# Substitutions in a minibinder against a HutD family protein

The target is a HutD family protein from Saprolegniaceae.

Target sequence: MPEWQHAAFDDIEPTPWKNGGGETRQLVAWPSPDEWRVRVSIADVTQDGPFSAFDGIRRWFTVLSGDGVRLFDDVDIRVGDKLFEFDGGLAPPCVLLGSAVRDFNVMFREDDKAGRMQVTNAQATNSLYAIGARFVGLYSVDGGSMVVNGMESIKVAPMSLVWAEDASVELTFVANGHSAAYWLHLE

Starting binder sequence: NSSEIQIITLPYLEEKLERVPEIARREARAAGDTTGELARRRARDIVGRVARAIEEGRIQVLR

Co-folded model of the target and the binder:
């Protein structure tokens, strides 16, 4: 069994933005903060403003709470919508559609050594077989448990990420509720 | 929630299985292995679980 890491929301101090328009919790920067290939974060956003540009980064985005956002002047994203995948180099305009939002972000550094990164809905498909995965994880808003190889159960706290590197495991998510949850799989 | 069959190709499976020995060695070292015996057992268990998943239809391999 791989060594599971737990990024519990309640254990992570947010970092305020310089402009005062929000704050960010970094759940993971893998393999390291200085040279990450996979970064997962939650932001609380109170002001309109464009996304930062991240050249060479594939990005997945959704809204976990609040009234949603508009990206690129024409893409509305609200709670319950599918993850929005886009090129992180584009730096879209972002407008709040109402109240402050909490959002969920996955970033993957694409380069000539890039593996395949998938971010998928764990409520729609509650199982994942990771074979020789570089990175595998589960993010869950409501929490629950993750059954590993049909044998061991790992508790998943609300709004938290559990993850492992260099793993071959069959995973099943047993959700506490119906709120969003995502598999993160770098093959 | 529904269970879905995971569909992969044979070349993909072969590529991913090449990483199993290193994964097994890492797990065995974390469990205190100093001889390599546990690493070899863990490698067999990992391959065996994949084979059972294929046999039981949780993974479909396309040629």
């Amino acid at each position: 069994m791989p060594e599971w890491q737990h990024a519990a929301f309640d254990d992570i101090e947010p970092t305020p933005w310089k402009n005062g328009g929000g704050e960010t919790r970094q759940l993971v920067a893998w393999p390291s903060p200085d040279e990450w290939r996979v970064r997962v974060s939650i932001a609380d956003v109170t002001q309109d403003g464009p996304f930062s540009a991240f050249d060479g980064i594939r990005r997945w985005f959704t809204v976990l709470s609040g009234d949603g956002v508009r990206l690129f002047d024409d893409v509305d994203i609200r709670v319950g919508d599918k993850l929005f995948e886009f090129d992180g180099g584009l730096a879209p305009p972002c407008v709040l559609l109402g109240s402050a939002v909490r959002d969920f972000n996955v970033m993957f550094r694409e380069d000539d050594k890039a593996g395949r990164m998938q971010v998928t809905n764990a409520q729609a498909t509650n199982s994942l077989y990771a074979i020789g995965a570089r990175f595998v994880g589960l993010y869950s808003v409501d929490g629950g448990s993750m059954v590993v190889n049909g044998m061991e159960s790992i508790k998943v706290a609300p709004m938290s990420l559990v993850w492992a590197e260099d793993a071959s495991v069959e995973l099943t998510f047993v959700a506490n509720g119906h709120s969003a949850a995502y598999w993160l799989h770098l093959e | 929630n529904s269970s879905e069959i995971q569909i992969i190709t044979l070349p993909y499976l072969e590529e991913k299985l090449e990483r199993v020995p290193e994964i097994a060695r890492r797990e065995a070292r974390a469990a205190g292995d100093t001889t390599g015996e546990l690493a070899r057992r863990r490698a067999r268990d990992i391959v065996g679980r994949v084979a059972r998943a294929i046999e039981e239809g949780r993974i479909q391999v396309l040629r």

All structures and binding outcomes here come from prediction, and none has been measured.

## The two helices

The first trial changes the binder's Arg26 to His in helix 1 and Ile46 to Gln in helix 2. Of the two designs, the better predicted binder by far is the starting one, which serves as the template until a variant improves on it. Arg26 forms salt bridges with the target's Glu165 and Asp166, while Ile46 only grazes its Ser168. The variant cannot be placed reliably on the target. Histidine is shorter than arginine and mostly uncharged, so it may forfeit the salt bridges, but either substitution could be responsible.

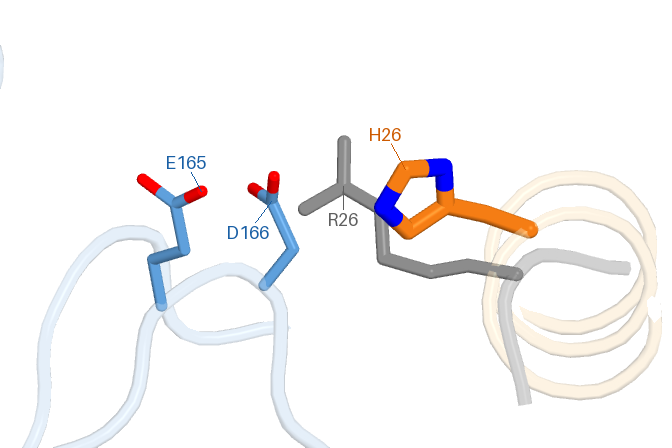
Arg26 to His near the target's Glu165 and Asp166, with the variant laid onto the template's pose, the old side chain gray, the new one orange and target residues blue. Throughout, dashed lines are the polar contacts of just the one model drawn; some don't hold up in repeat predictions, and the text doesn't count them.

Trial 2 changes Ile46 to Phe alone, and the model reports impaired binding. The larger ring reaches the target's Ile131, Ser168 and Val169, and the binder's Arg49 gains a salt bridge to Glu170. However, the binder loses Arg26's salt bridge to Glu165, Arg19's hydrogen bond to the Ala133 backbone and Arg49's backbone hydrogen bond to Tyr129. Better local packing seems to come at a price elsewhere.

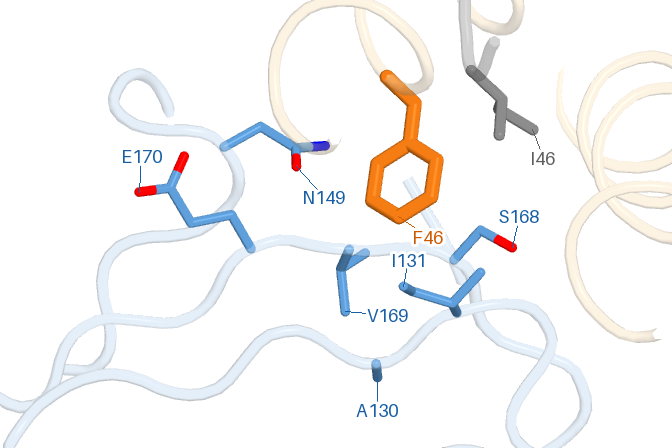
Ile46 to Phe, with the target's Ile131, Ser168 and Val169.

Following Tyr12 to Arg in helix 1, the binder is expected to hold the target about as tightly as the template does. Tyrosine rests against the target's Glu187 and hydrogen-bonds to it, whereas arginine forms a salt bridge. The binder's Lys16 also trades a hydrogen bond to the Glu187 backbone for a salt bridge, and Glu4 loses its hydrogen bond to the target's Thr125. These exchanges appear to cancel, and Tyr12 stays.

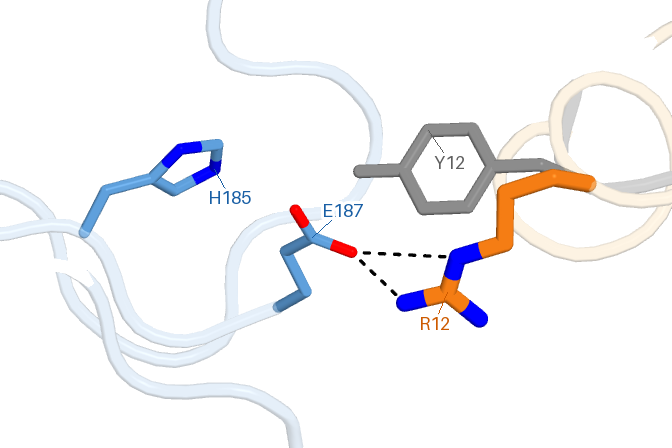
Tyr12 to Arg, with the target's His185 and Glu187.

## The binder's loops and helical faces

Trial 4 changes Ser2 to Leu in the binder's N-terminal loop, and the template is predicted to be the better binder. Neither side chain has a lasting contact with the target, yet the pose shifts. The binder's Ser3 picks up the target's Asn126, Glu4 lets go of Thr125, and Lys16 moves its hydrogen bond from the Glu187 backbone to that of Ile131. The effect therefore appears indirect.

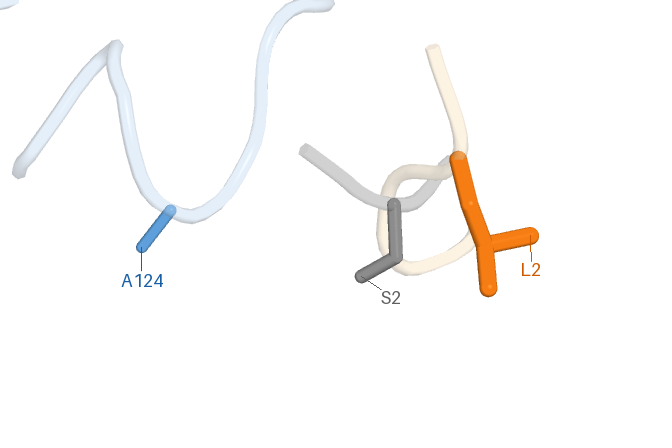
Ser2 to Leu, near the target's Ala124.

For Ile23 to Pro, the model indicates severely impaired binding. Ile23 sits in helix 1 and lies against the target's Gly132, Asp166 and Ala167, while the proline variant has no dependable bound arrangement. Proline lacks the backbone amide hydrogen that a helix needs, so it probably distorts helix 1 as well as removing isoleucine's packing surface.

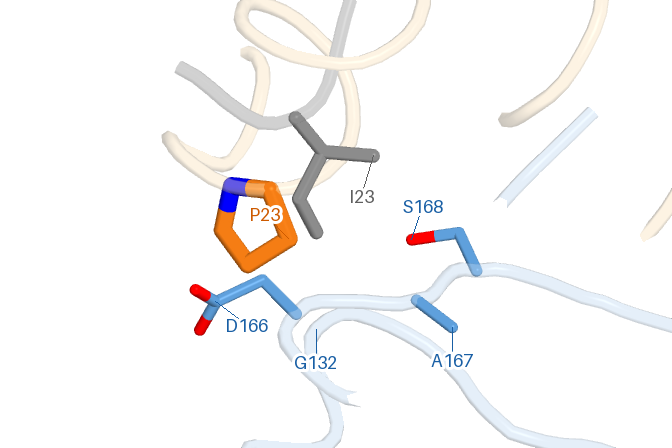
Ile23 to Pro, with the target's Gly132, Asp166, Ala167 and Ser168.

With Ile46 changed to Val, the binder is expected to bind far less tightly, and its position on the target becomes uncertain. Isoleucine only brushes the target's Ser168, so the contacts do not explain such a large effect from removing one carbon. Valine's weaker preference for helices, or poorer packing within the binder, may contribute.

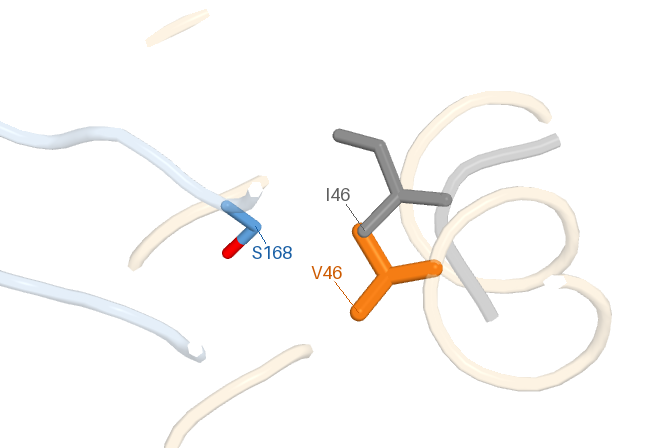
Ile46 to Val, beside the target's Ser168.

Trial 7 changes Arg58 to His in the loop after helix 2, and the template is much the stronger predicted binder. Arginine lies along the target's Glu170 and forms a salt bridge with it. With histidine, no reliable complex emerges. The loss of both reach and positive charge next to this acidic residue is a plausible cause.

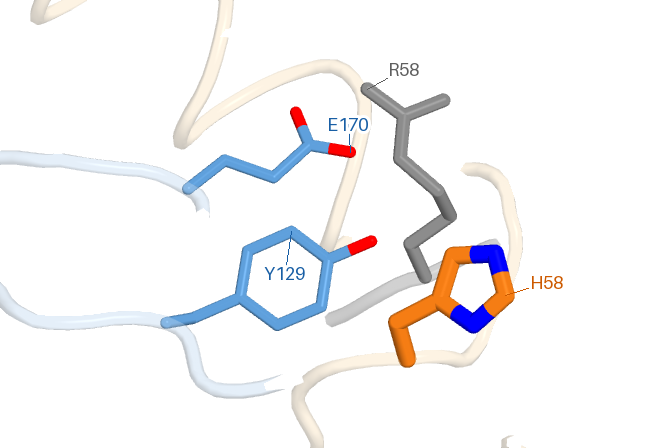
Arg58 to His, with the target's Tyr129 and Glu170.

Modelling Arg26 to Leu gives greatly impaired binding, again without a trustworthy pose. Leucine suits a helix, but it cannot replace arginine's salt bridges to the target's Glu165 and Asp166. This substitution comes alone, so it shows that losing Arg26 can be enough for a large predicted loss. The acidic patch probably needs a positive partner.

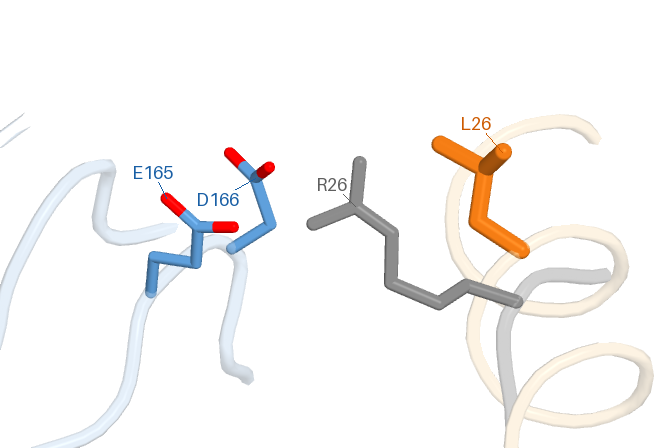
Arg26 to Leu, laid onto the template's pose, with the target's Glu165 and Asp166.

Following Val20 to Glu in helix 1, the binder is predicted to grip the target far more weakly. Valine makes only glancing contact with the target's Ser168, and the variant cannot be positioned with any certainty. That small contact explains little. One possibility is that glutamate puts a charge in a sheltered spot close to an already acidic surface.

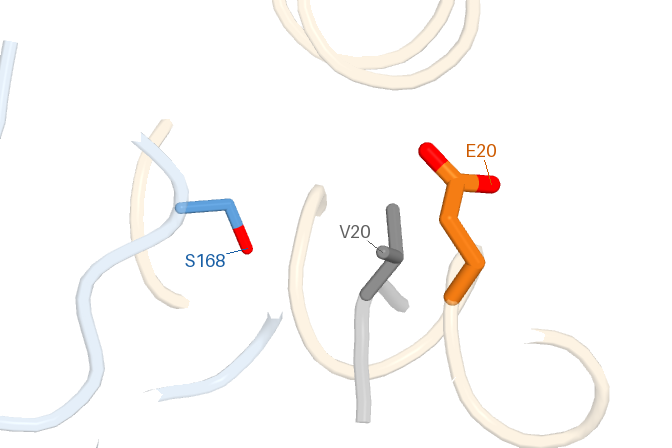
Val20 to Glu, beside the target's Ser168.

## Around the target's Ile131, Glu187 and Asp166

Trial 10 combines Lys16 to Gln in helix 1 with Ile46 to Phe. The variant is the better predicted binder and becomes the template. Lysine touches the target's Ile131 and Glu187 and hydrogen-bonds to the Glu187 backbone. Glutamine keeps the packing but hydrogen-bonds instead to Arg134 and the backbone of Ile131 and Gly132, helped by an amide that can both donate and accept. Phe46 again meets Ile131, Ser168 and Val169.

The pose also shifts. The binder's Leu17 reaches Ile131, Glu15 forms a salt bridge with Arg134, and Tyr12 leaves Glu187 for Arg116. Since Phe46 alone is unfavorable, Gln16 makes the difference in this pair, although its effect without Phe46 is untested.

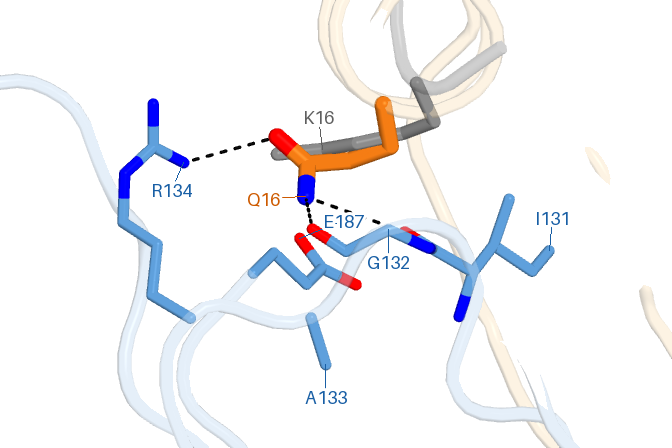
Lys16 to Gln, with the target's Ile131, Gly132, Arg134 and Glu187.

For Ile5 to Thr in the N-terminal loop, the model reports improved binding, and the substitution is carried forward. Isoleucine skims the target's Thr125, and threonine makes no persistent contact, so the contacts do not account for the gain. A small polar residue may simply suit this loop better.

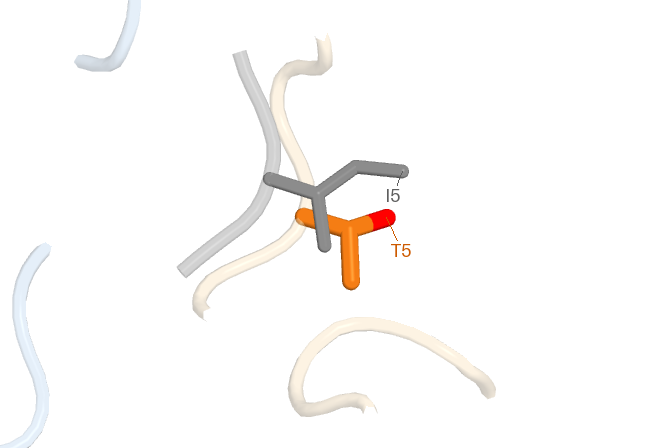
Ile5 to Thr, with no target residue close enough to be drawn.

Following Tyr12 to Arg on this newer template, the binder is expected to bind more tightly, and Arg12 is kept. Tyrosine now lies against the target's Arg116, whereas arginine reaches Glu187. It also comes close to the like charges of Arg116 and Arg134, so the benefit is not simple charge matching. The same substitution is neutral in the starting design, which suggests that its value depends on the shifted pose.

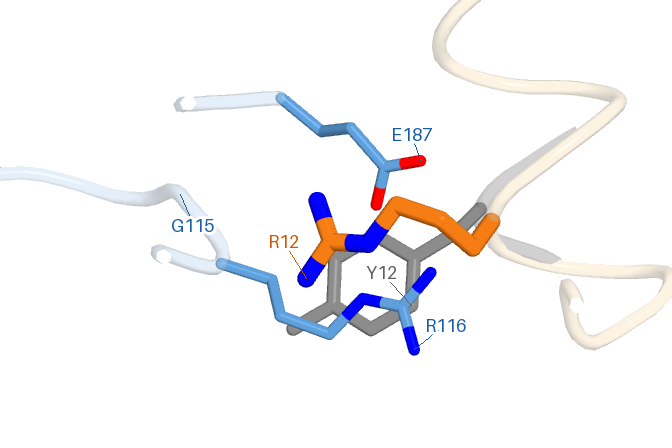
Tyr12 to Arg, with the target's Gly115, Arg116 and Glu187.

Trial 13 changes Arg26 to Lys, and neither design is predicted to bind clearly better, so Arg26 stays. Lysine gives up arginine's packing against the target's Asp166 but preserves the salt bridge. Set beside the histidine and leucine variants, this suggests that a long, positively charged side chain matters more here than arginine's particular shape.

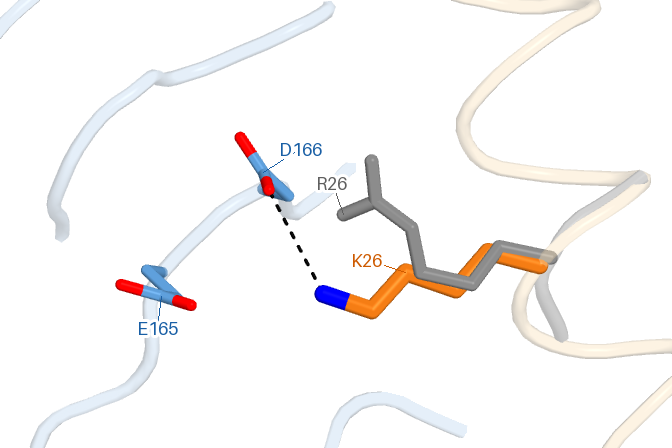
Arg26 to Lys, with the target's Glu165 and Asp166.

The computed result for Arg12 to Asp is impaired binding. Aspartate gains a salt bridge with the target's Arg116, but sets a negative charge near Glu187, where arginine had rested. The binder's Gln16 also turns to Glu187 and abandons its hydrogen bonds to the Ile131 and Gly132 backbone. The new salt bridge apparently cannot repay these costs.

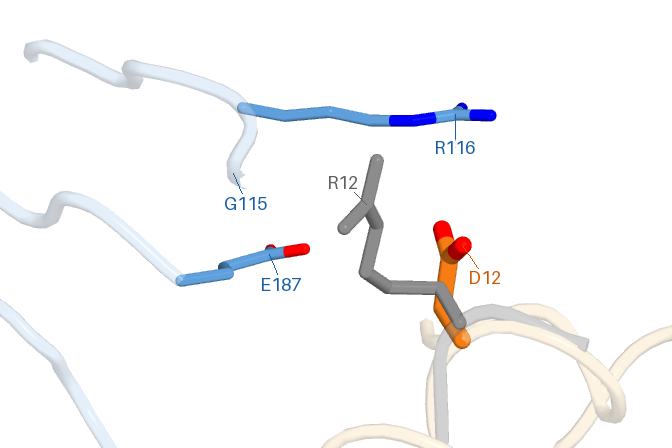
Arg12 to Asp, with the target's Gly115, Arg116 and Glu187.

## The rim of the interface and helix 2

With Glu4 changed to Lys in the N-terminal loop and Arg49 to Glu in helix 2, the binder is expected to bind much less tightly. Lys4 settles against the target's Ala124 and Thr125, which glutamate only grazed. Arg49 touches Asn149 and forms a salt bridge with Glu170, whereas Glu49 hydrogen-bonds to Tyr129 and faces Glu170 with a like charge. The binder also loses Arg12's contact with Glu187 and Gln16's hydrogen bonds to the target backbone. Repulsion at position 49 is a plausible cause, but neither substitution is tested alone.

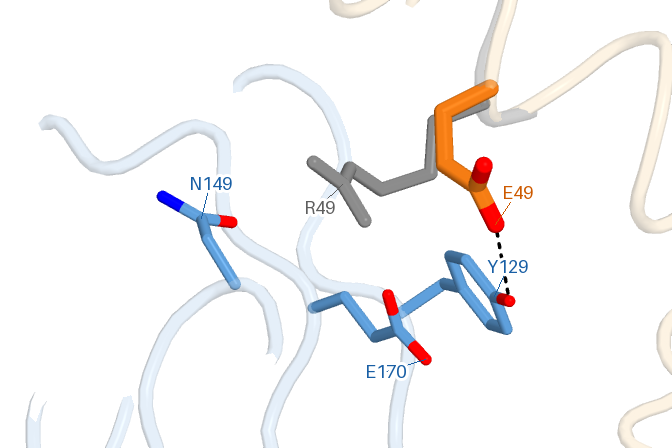
Arg49 to Glu, with the target's Tyr129, Asn149 and Glu170.

Trial 16 pairs Ile8 to Val in strand 1 with Arg42 to Ser in helix 2, and the template is the better predicted binder. Ile8 lightly touches the target's Arg116 and Glu187, and Arg42 its Met1. Neither shorter replacement keeps a regular contact. The same Arg12 and Gln16 interactions disappear again, so these peripheral residues may help to seat helix 1, though their roles cannot be separated.

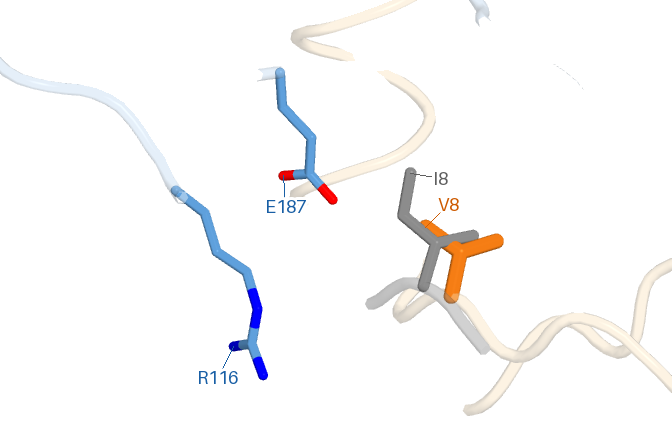
Ile8 to Val, with the target's Arg116 and Glu187.

For Glu27 to Arg in helix 1 together with Val50 to Ile in helix 2, the model gives severely impaired binding. Glu27 lies against the target's Met1 and hydrogen-bonds to its backbone, while arginine only touches Pro2. Ile50 keeps valine's contact with Ile131 and adds Tyr129. Once more, Arg12 leaves Glu187 and Gln16 loses its bonds to the target backbone. Either the lost Met1 anchor or the extra bulk at position 50 could be at fault.

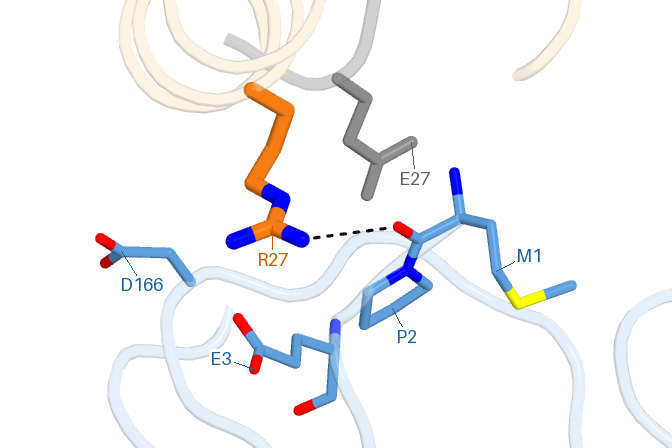
Glu27 to Arg, with the target's Met1, Pro2, Glu3 and Asp166.

## The whole interface

The best design overall carries Ile5 to Thr, Tyr12 to Arg, Lys16 to Gln and Ile46 to Phe. It is predicted to bind far better than the starting design, and its interface is modelled with confidence.

Final binder sequence: NSSETQIITLPRLEEQLERVPEIARREARAAGDTTGELARRRARDFVGRVARAIEEGRIQVLR

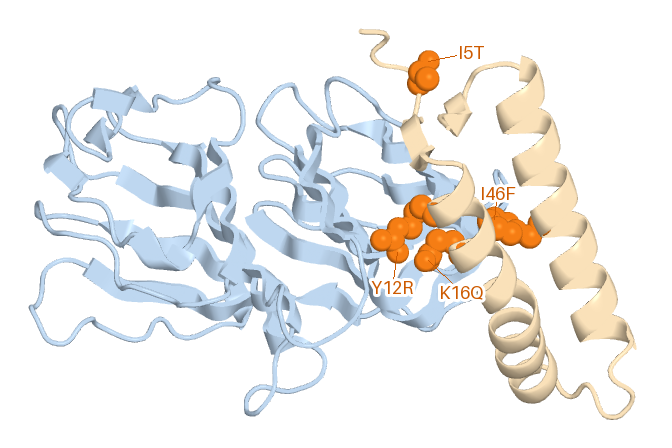
The final complex, with the target pale blue, the binder pale orange and the side chains that differ from the start as orange spheres.

The predictions favor a binder that surrounds the target's Ile131 with nonpolar side chains, here Leu13, Leu17, Phe46 and Val50, and covers Tyr129 with Gln6, Ala53 and Ile59. Phenylalanine at position 46 is favored only alongside glutamine at 16, which hydrogen-bonds to the target backbone at Ile131 and Gly132. The binder's Ile23 adds packing near Gly132 and Ala167, and Glu27 holds the target's Met1.

The target's acidic residues call for long, positive partners: Arg19 and either arginine or lysine at 26 for Asp166, Arg49 for Glu170 and, in the final pose, Arg12 beside Glu187. Arginine is also preferred to histidine at 58, and threonine to isoleucine at 5.

The predictions argue against proline at 23, acidic residues at 12 or 20, leucine at 2 or 26, and valine at 46, and less certainly against an acid at 49. Above all, they favor keeping the existing network intact, since a new contact often fails to compensate for those lost elsewhere.